# Designing a nanobody against a GATA-type domain-containing protein

Our target is a GATA-type domain-containing protein from Candidatus Woesearchaeota archaeon.

Target sequence: MKRWICPRCKKETQGFGATSRRDNSTQICSDCGTAEALFDWKVHVAQSKGNPLPEEEILEERKWLKEVDADGR

Starting nanobody, numbered sequentially along the chain: QVQLQESGGGVVGPGGSLRLACAFSGRGAGNYDMAWFRQTPGEERDFVAAIELSDGPASYGDFVEGRFTITRDNAKNTVNLQMNFLKPEDTADYYCAAVDEKSFFSGEAYWGQGTQVTVSS

Computed backbone of the complex, before any changes:
């Protein structure tokens, strides 16, 4: 069973992961896939209450993806 | 600290209905939002529904298409998932989760043990 480093959380993991919702391409660990779904729910709820999340918070949640692109992936 | 137990799974024909329940207890249980996920072996974990326990709107995964309703029952300390118009592709293990701010970044949560839903002709 091959171990690998999740690019989103930087932790060692193994087994089947998930496809990131941010680019529909990058493999991330299952916990990170869960986190992305829950973050999207948080964004939706905030928007529906008329108090949308600040853009800074949204960008921070996905900044890991810029690090992946910088490494030539 | 938070303890979760799912129930209500079973076998039903296409078009049928099931009502899942997630009983929660333990110190601080009222401080968590609740979510349902589902998973079939060899596939990604799918988001099904979530509801704020402090009085907020519910949300659903796209595949739900208006067929499921998440509700909470504070008198019984349960969160329920009413599933209508069930299809064979809804077959999965269904898990409830107690989630908080850490979950939005890490995916860490308190998970129940799951309840199987099987939709077969």
């Amino acid at each position: 069973m091959k171990r690998w480093i999740c690019p989103r959380c930087k932790k060692e993991t193994q087994g089947f992961g998930a496809t990131s919702r941010r680019d529909n391409s990058t493999q991330i660990c299952s916990d990170c896939g869960t986190a992305e779904a829950l973050f999207d729910w948080k964004v939706h709820v905030a928007q529906s209450k008329g108090n949308p999340l600040p853009e800074e918070e949204i960008l921070e949640e996905r900044k890991w993806l810029k690090e992946v692109d910088a490494d030539g992936r | 600290q938070v303890q979760l137990q799912e129930s209500g799974g079973g076998v039903v024909g296409p078009g049928g209905s099931l009502r899942l329940a997630c009983a929660f207890s333990g110190r601080g249980a009222g401080n968590y939002d609740m979510a349902w996920f589902r998973q079939t072996p060899g596939e990604e974990r799918d988001f099904v529904a979530a509801i704020e326990l402090s009085d907020g709107p519910a949300s659903y995964g796209d595949f739900v298409e208006g067929r499921f309703t998440i509700t909470r029952d504070n008198a019984k300390n349960t969160v329920n998932l009413q599933m209508n118009f069930l299809k064979p592709e809804d077959t999965a293990d269904y898990y409830c989760a107690a989630v908080d701010e850490k979950s939005f970044f890490s995916g860490e949560a308190y998970w129940g043990q799951g309840t199987q839903v099987t939709v077969s002709s």

Every structure and binding effect we discuss is a computed prediction, not a measurement.

## The CDR2 and CDR3 loops

We begin with two edits to the nanobody, E52Q in CDR2 and G107Y in CDR3, and the variant is predicted to bind worse. Binder E52 lies against target W41 and V45 and forms a salt bridge with K49. Neutral glutamine still touches K49 and hydrogen-bonds to S48, but cannot pair charges. The tyrosine reaches target L38 and F39, yet the nanobody docks differently, so those contacts come as part of another arrangement. We keep the starting design as the parent sequence.

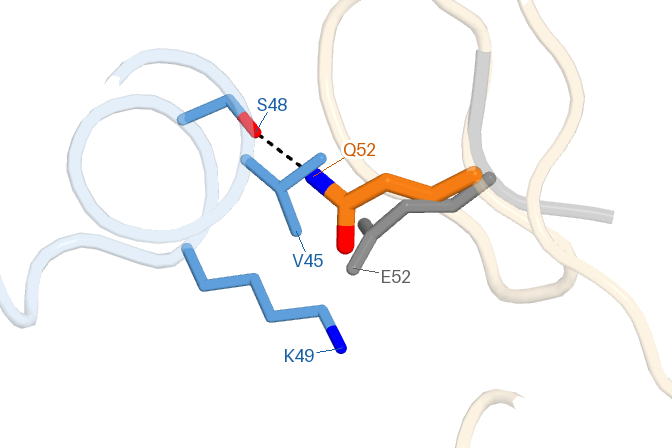
E52Q near target V45, S48 and K49, with the old binder laid onto the new pose; the old side chain is gray, the new one orange and the target's residues blue. Here and below, any dashes link polar atoms that lie close in one sampled model; some don't hold up in repeat predictions, and the text doesn't count them.

Next come F104V and S106N, both in CDR3, which give a poorer predicted binder. The ring of binder F104 covers target L38, W41 and K42, whereas valine reaches only K42. Asparagine at 106 finds no steady partner. The pose shifts, and framework F37 leaves target T34 and L38 for W41. Losing the ring's broad nonpolar surface is a plausible cause.

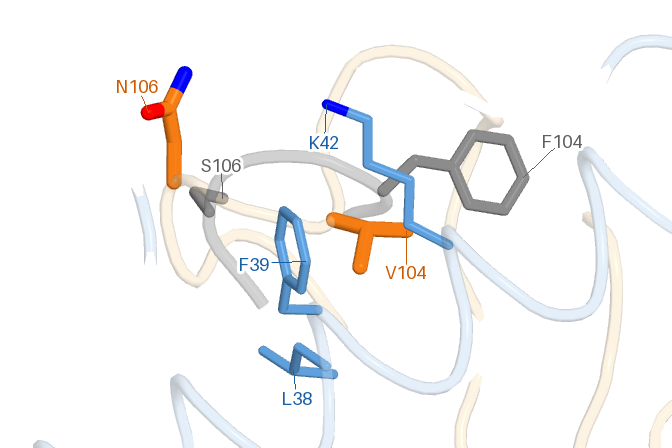
F104V and S106N with target L38, F39 and K42, the old binder laid onto the new pose.

With S103Y and S106P, the nanobody is predicted to bind far worse. These CDR3 serines only graze the target, and the variant has no reliable docked structure, so there are no new contacts to read. A bulky ring or a proline's restricted backbone could disturb the loop that presents binder F104.

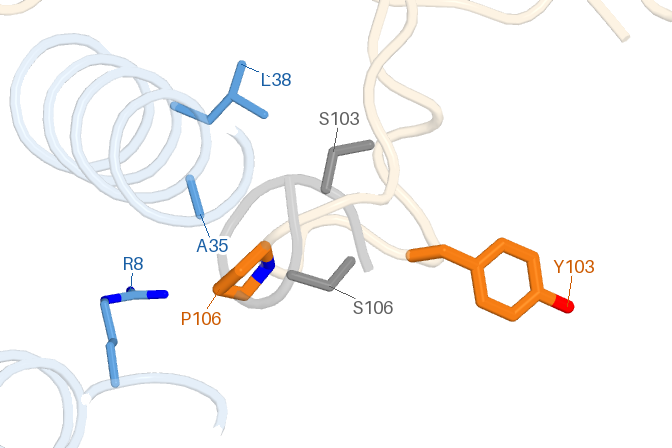
S103Y and S106P with target R8, A35 and L38.

Pairing E52R with V99S in CDR3 yields a much poorer predicted binder. Again the model cannot place the nanobody with confidence. Arginine would put a positive charge where glutamate pairs with target K49, and serine replaces a nonpolar side chain resting on target L38. Charge repulsion is a reasonable suspect, though the edits are not separated.

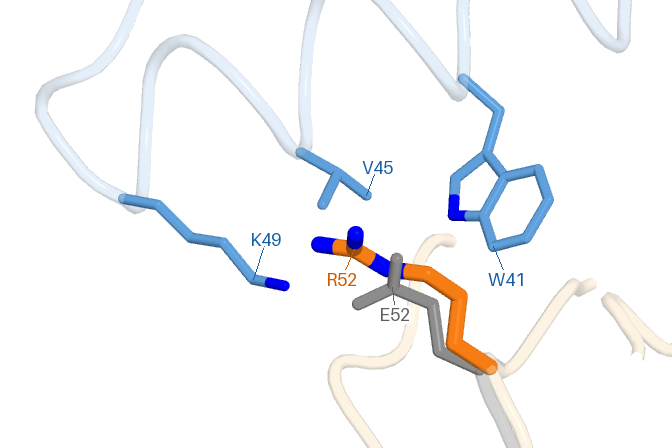
E52R near target W41, V45 and K49, the variant laid onto the earlier design's pose.

Now take P57V in CDR2 and E108P in CDR3: this variant is predicted to bind better. Binder E108 hardly meets the target, while proline there settles against target L38, a good nonpolar match. Position 57 gives up its packing on target V45 and merely brushes K49. Nearby, binder D55 gains a salt bridge to K49, and binder S59 a hydrogen bond to W41. Either loop may supply the benefit, and both edits enter the parent sequence.

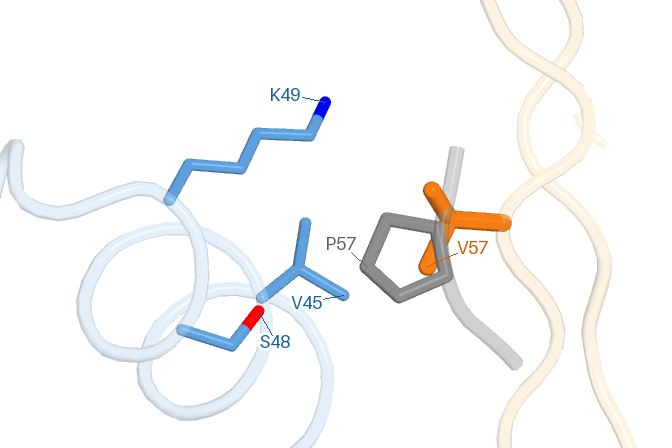
P57V with target V45, S48 and K49.

## CDR3 and the surface around target L38

The CDR3 edits S103K and A109V make a poorer predicted binder than this new parent sequence. Lysine loses the serine's light touch on target A35 and L38, and position 109 has no steady contact before or after. Binder D33 and E52 gain salt bridges to target K42, but the backbone of binder F104 loses its hydrogen bond to target R8. The cost may therefore be indirect, through the shape of the loop.

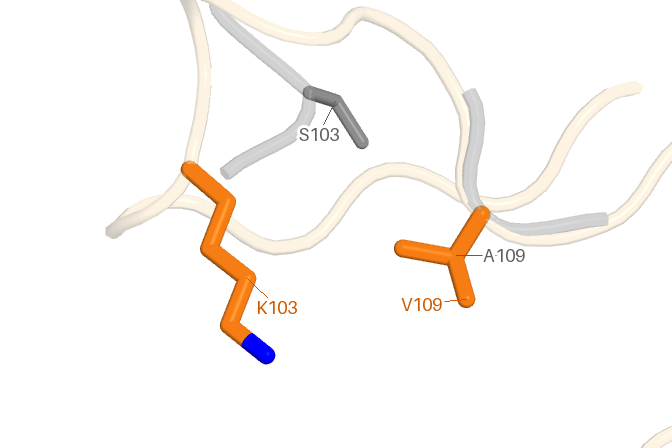
S103K and A109V, the old binder laid onto the new pose, with no target residue close enough to be drawn.

When S103K is combined with V99I, the nanobody is predicted to bind worse. Isoleucine sits on target L38 just as valine does, and the lysine has no lasting partner. The bond between binder F104 and target R8 disappears again, which casts suspicion on the shared lysine.

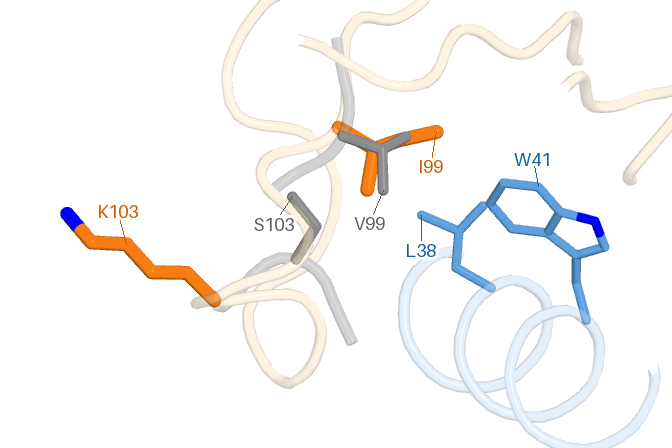
V99I and S103K with target L38 and W41.

V99I together with the CDR3 edit F105L is also predicted to bind worse. Here isoleucine extends from target L38 to W41. Leucine keeps the old phenylalanine's backbone bond to target R8 and its contact with E61, and adds F39. However, neighboring binder F104 loses both its R8 bond and its hold on L38. Gains at edited positions can apparently be outweighed next door.

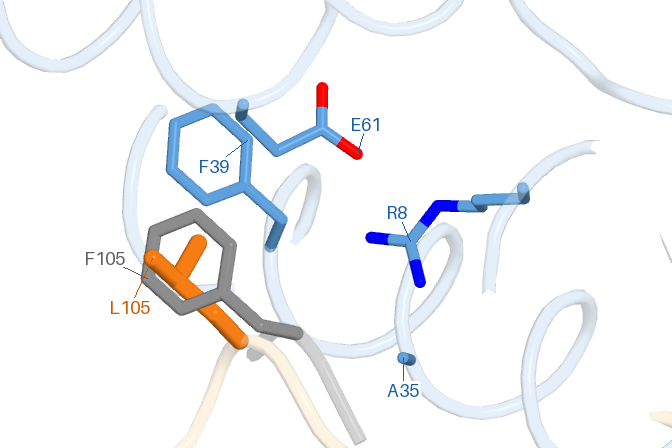
F105L with target R8, A35, F39 and E61.

A variant carrying S103Y and P108E is a far poorer predicted binder. The tyrosine makes no steady contact, and the restored glutamate only skims target L38, where proline packs. The pose moves, pulling framework F37 off target T34 and framework E44 off target A18 and T19. Both the added bulk and the lost proline could contribute.

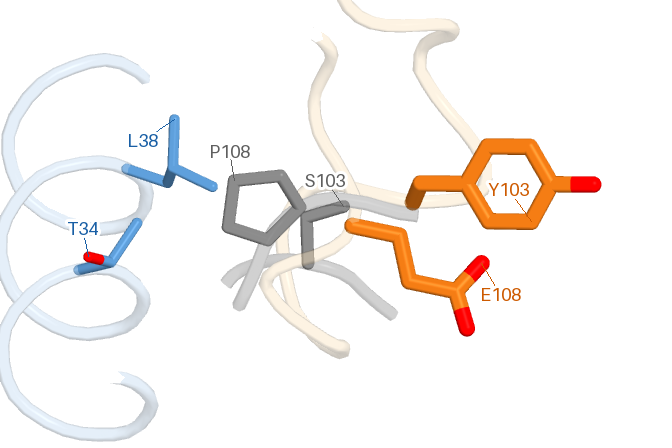
P108E and S103Y with target T34 and L38.

Put I51Y in CDR2 alongside S103W, and the nanobody is predicted to bind much worse. Position 51 remains at the fringe of target W41, and the tryptophan finds nothing to rest on. Binder E101 loses its salt bridge to target K42, and binder E52 leaves target V45. These changes do not fully explain so large a drop, but each variant with an aromatic residue at 103 fares very badly.

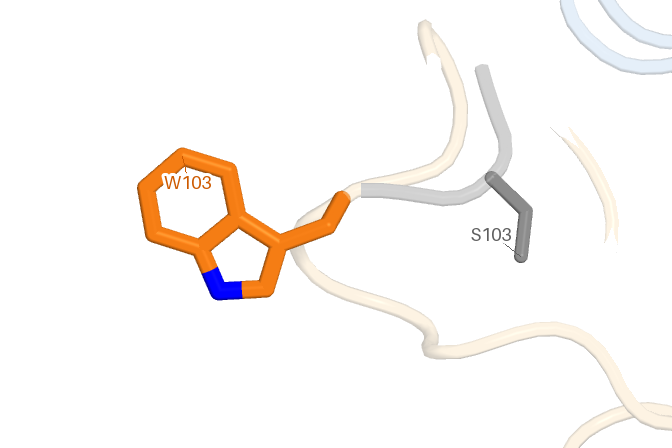
S103W, the old binder laid onto the new pose, with no target residue close enough to be drawn.

## CDR2, position 99 and the helix bearing target W41

E52D with S103K gives a poorer predicted binder. The shorter aspartate preserves the salt bridge to target K49 and the contact with V45, but no longer reaches W41. Lysine again has no steady partner, and the links from binder F104 to target R8 and binder E101 to target K42 are lost. Since every S103K variant falls behind, we cannot single out the aspartate.

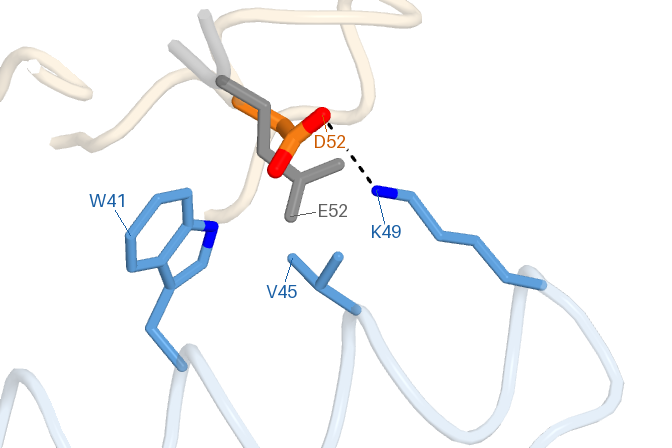
E52D with target W41, V45 and K49.

For S59K in CDR2 with V99S, the nanobody is predicted to bind about as well as before. Lysine trades the serine's hydrogen bond to target W41 for packing along W41 and H44, and S99 still touches target L38. So serine at 99 is tolerable in this setting, which points toward the arginine in the earlier E52R and V99S variant. The parent sequence stays as it is.

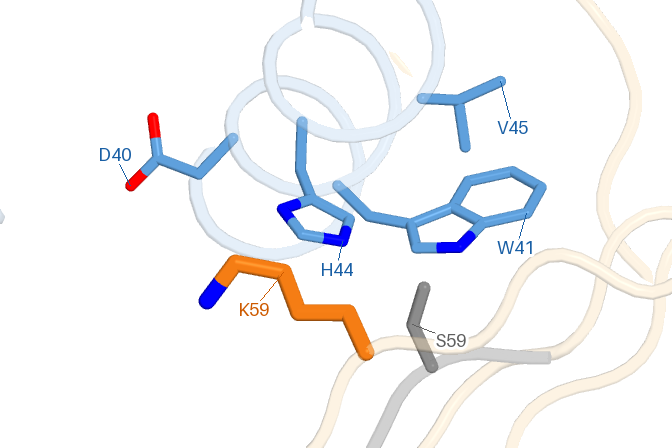
S59K with target D40, W41, H44 and V45.

With D55W in CDR2 and V99L, the variant is predicted to bind worse. Tryptophan lies against target K49 in place of the aspartate's salt bridge, and leucine touches W41 as well as L38. Meanwhile, binder E52 loses target V45, and binder S59 its hydrogen bond to W41. The larger side chains may fit awkwardly, though the contacts do not tell us which matters.

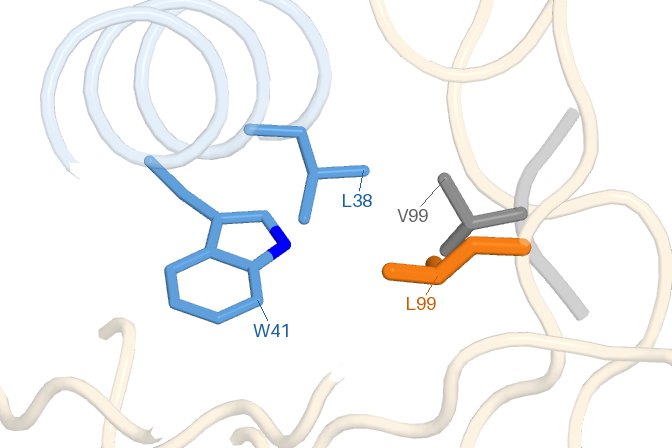
V99L with target L38 and W41.

Two CDR2 edits, D55G and A58T, produce a better predicted binder. Glycine gives up the salt bridge to target K49, so that pairing looks dispensable. Position 58, previously without a steady contact, now makes a backbone hydrogen bond to target H44. Target W41 gains packing from binder V57 and a hydrogen bond from D33 in CDR1, while losing the one from binder S59. Glycine's flexibility and threonine's branching may together reseat the loop. We carry both into the parent sequence.

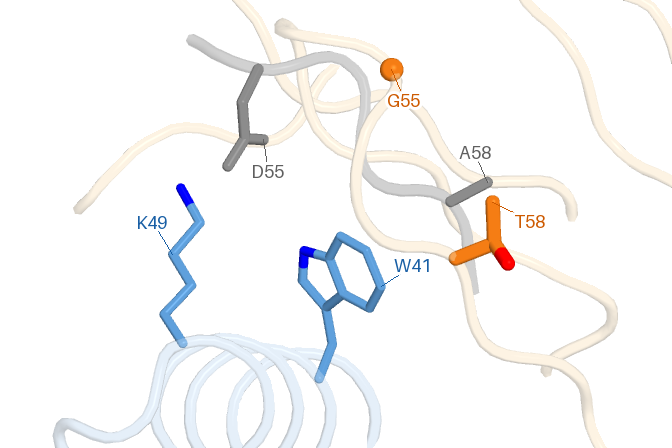
A58T and D55G with target W41 and K49.

Against that parent sequence, V57H with E101Q in CDR3 is predicted to bind worse. Binder V57 now spans target W41, V45 and S48. Histidine hydrogen-bonds to W41 and retains V45, but covers less of the helix, and the bond from binder T58 to target H44 goes. Glutamine also removes the E101 salt bridge to target K42, although binder D33 picks one up. Either edit could be responsible.

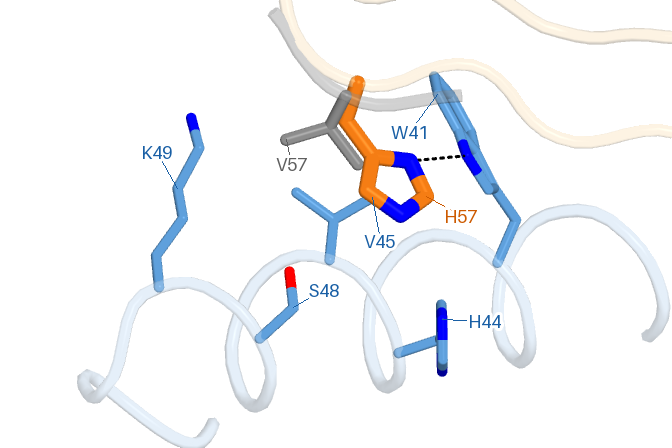
V57H with target W41, H44, V45, S48 and K49.

V57I with V99I gives a better predicted binder. Each edit adds one carbon while keeping a branched, nonpolar side chain. Binder I57 retains target W41, V45 and S48 and extends to K49, while binder I99 touches both L38 and W41. Fuller packing around W41 is a likely explanation. V99I also appears in two poorer variants, so its own contribution remains uncertain. Both edits are kept.

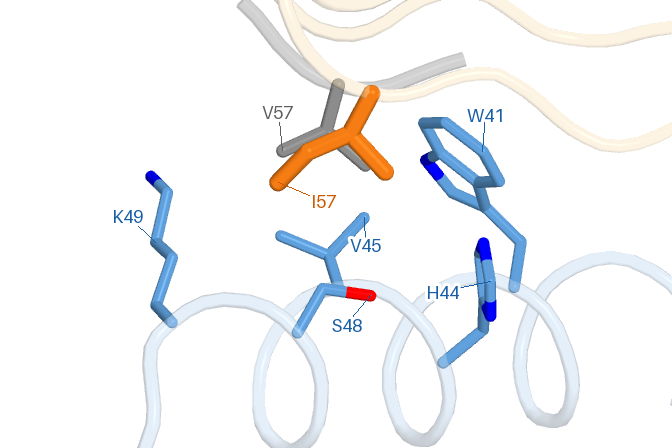
V57I with target W41, H44, V45, S48 and K49.

## What this target wants from a binder

That last variant is the best overall. It carries D55G, P57I, A58T, V99I and E108P relative to the start, and is predicted to bind far better, with a confidently modelled interface.

Final sequence: QVQLQESGGGVVGPGGSLRLACAFSGRGAGNYDMAWFRQTPGEERDFVAAIELSGGITSYGDFVEGRFTITRDNAKNTVNLQMNFLKPEDTADYYCAAIDEKSFFSGPAYWGQGTQVTVSS

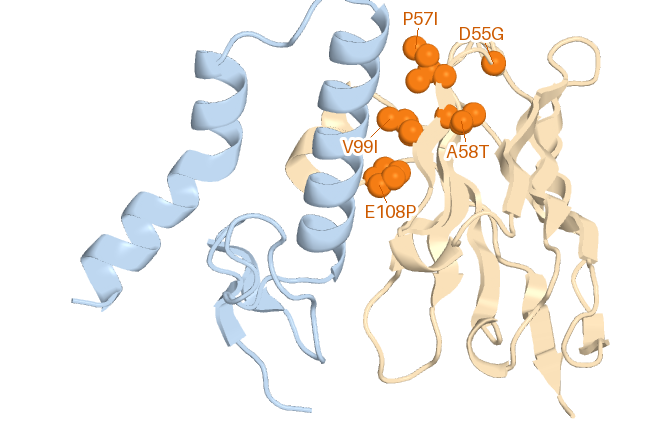
The whole final complex, with the target pale blue, the binder pale orange and the side chains that differ from the start as orange spheres.

The predictions favor nonpolar cover along the target helix from T34 to K49. Target L38 is met by binder F37, I99, F104 and P108, and target W41 by binder D33, A50, E52, I57, S59 and I99. That suggests an aromatic ring at 104, proline at 108 and a branched aliphatic residue at 57. Position 99 seems more forgiving, with isoleucine in the best design.

Around this core, they favor glutamate at 52 facing target K49, and glycine at 55 with threonine at 58, whose backbone bonds to target H44. The backbones of binder F104 and F105 hold target R8. The unedited framework contributes too: E44 bonds to target T19, R45 pairs with target D31, and F47 and W111 rest on target A37 and T34 respectively.

Because the edits come in pairs, these preferences are inferences. The predictions favor keeping serine at 103 and avoiding lysine or aromatic rings there. They also argue against reversing the charge at 52, shrinking F104, or adding bulk that gains a local contact while unseating its neighbors.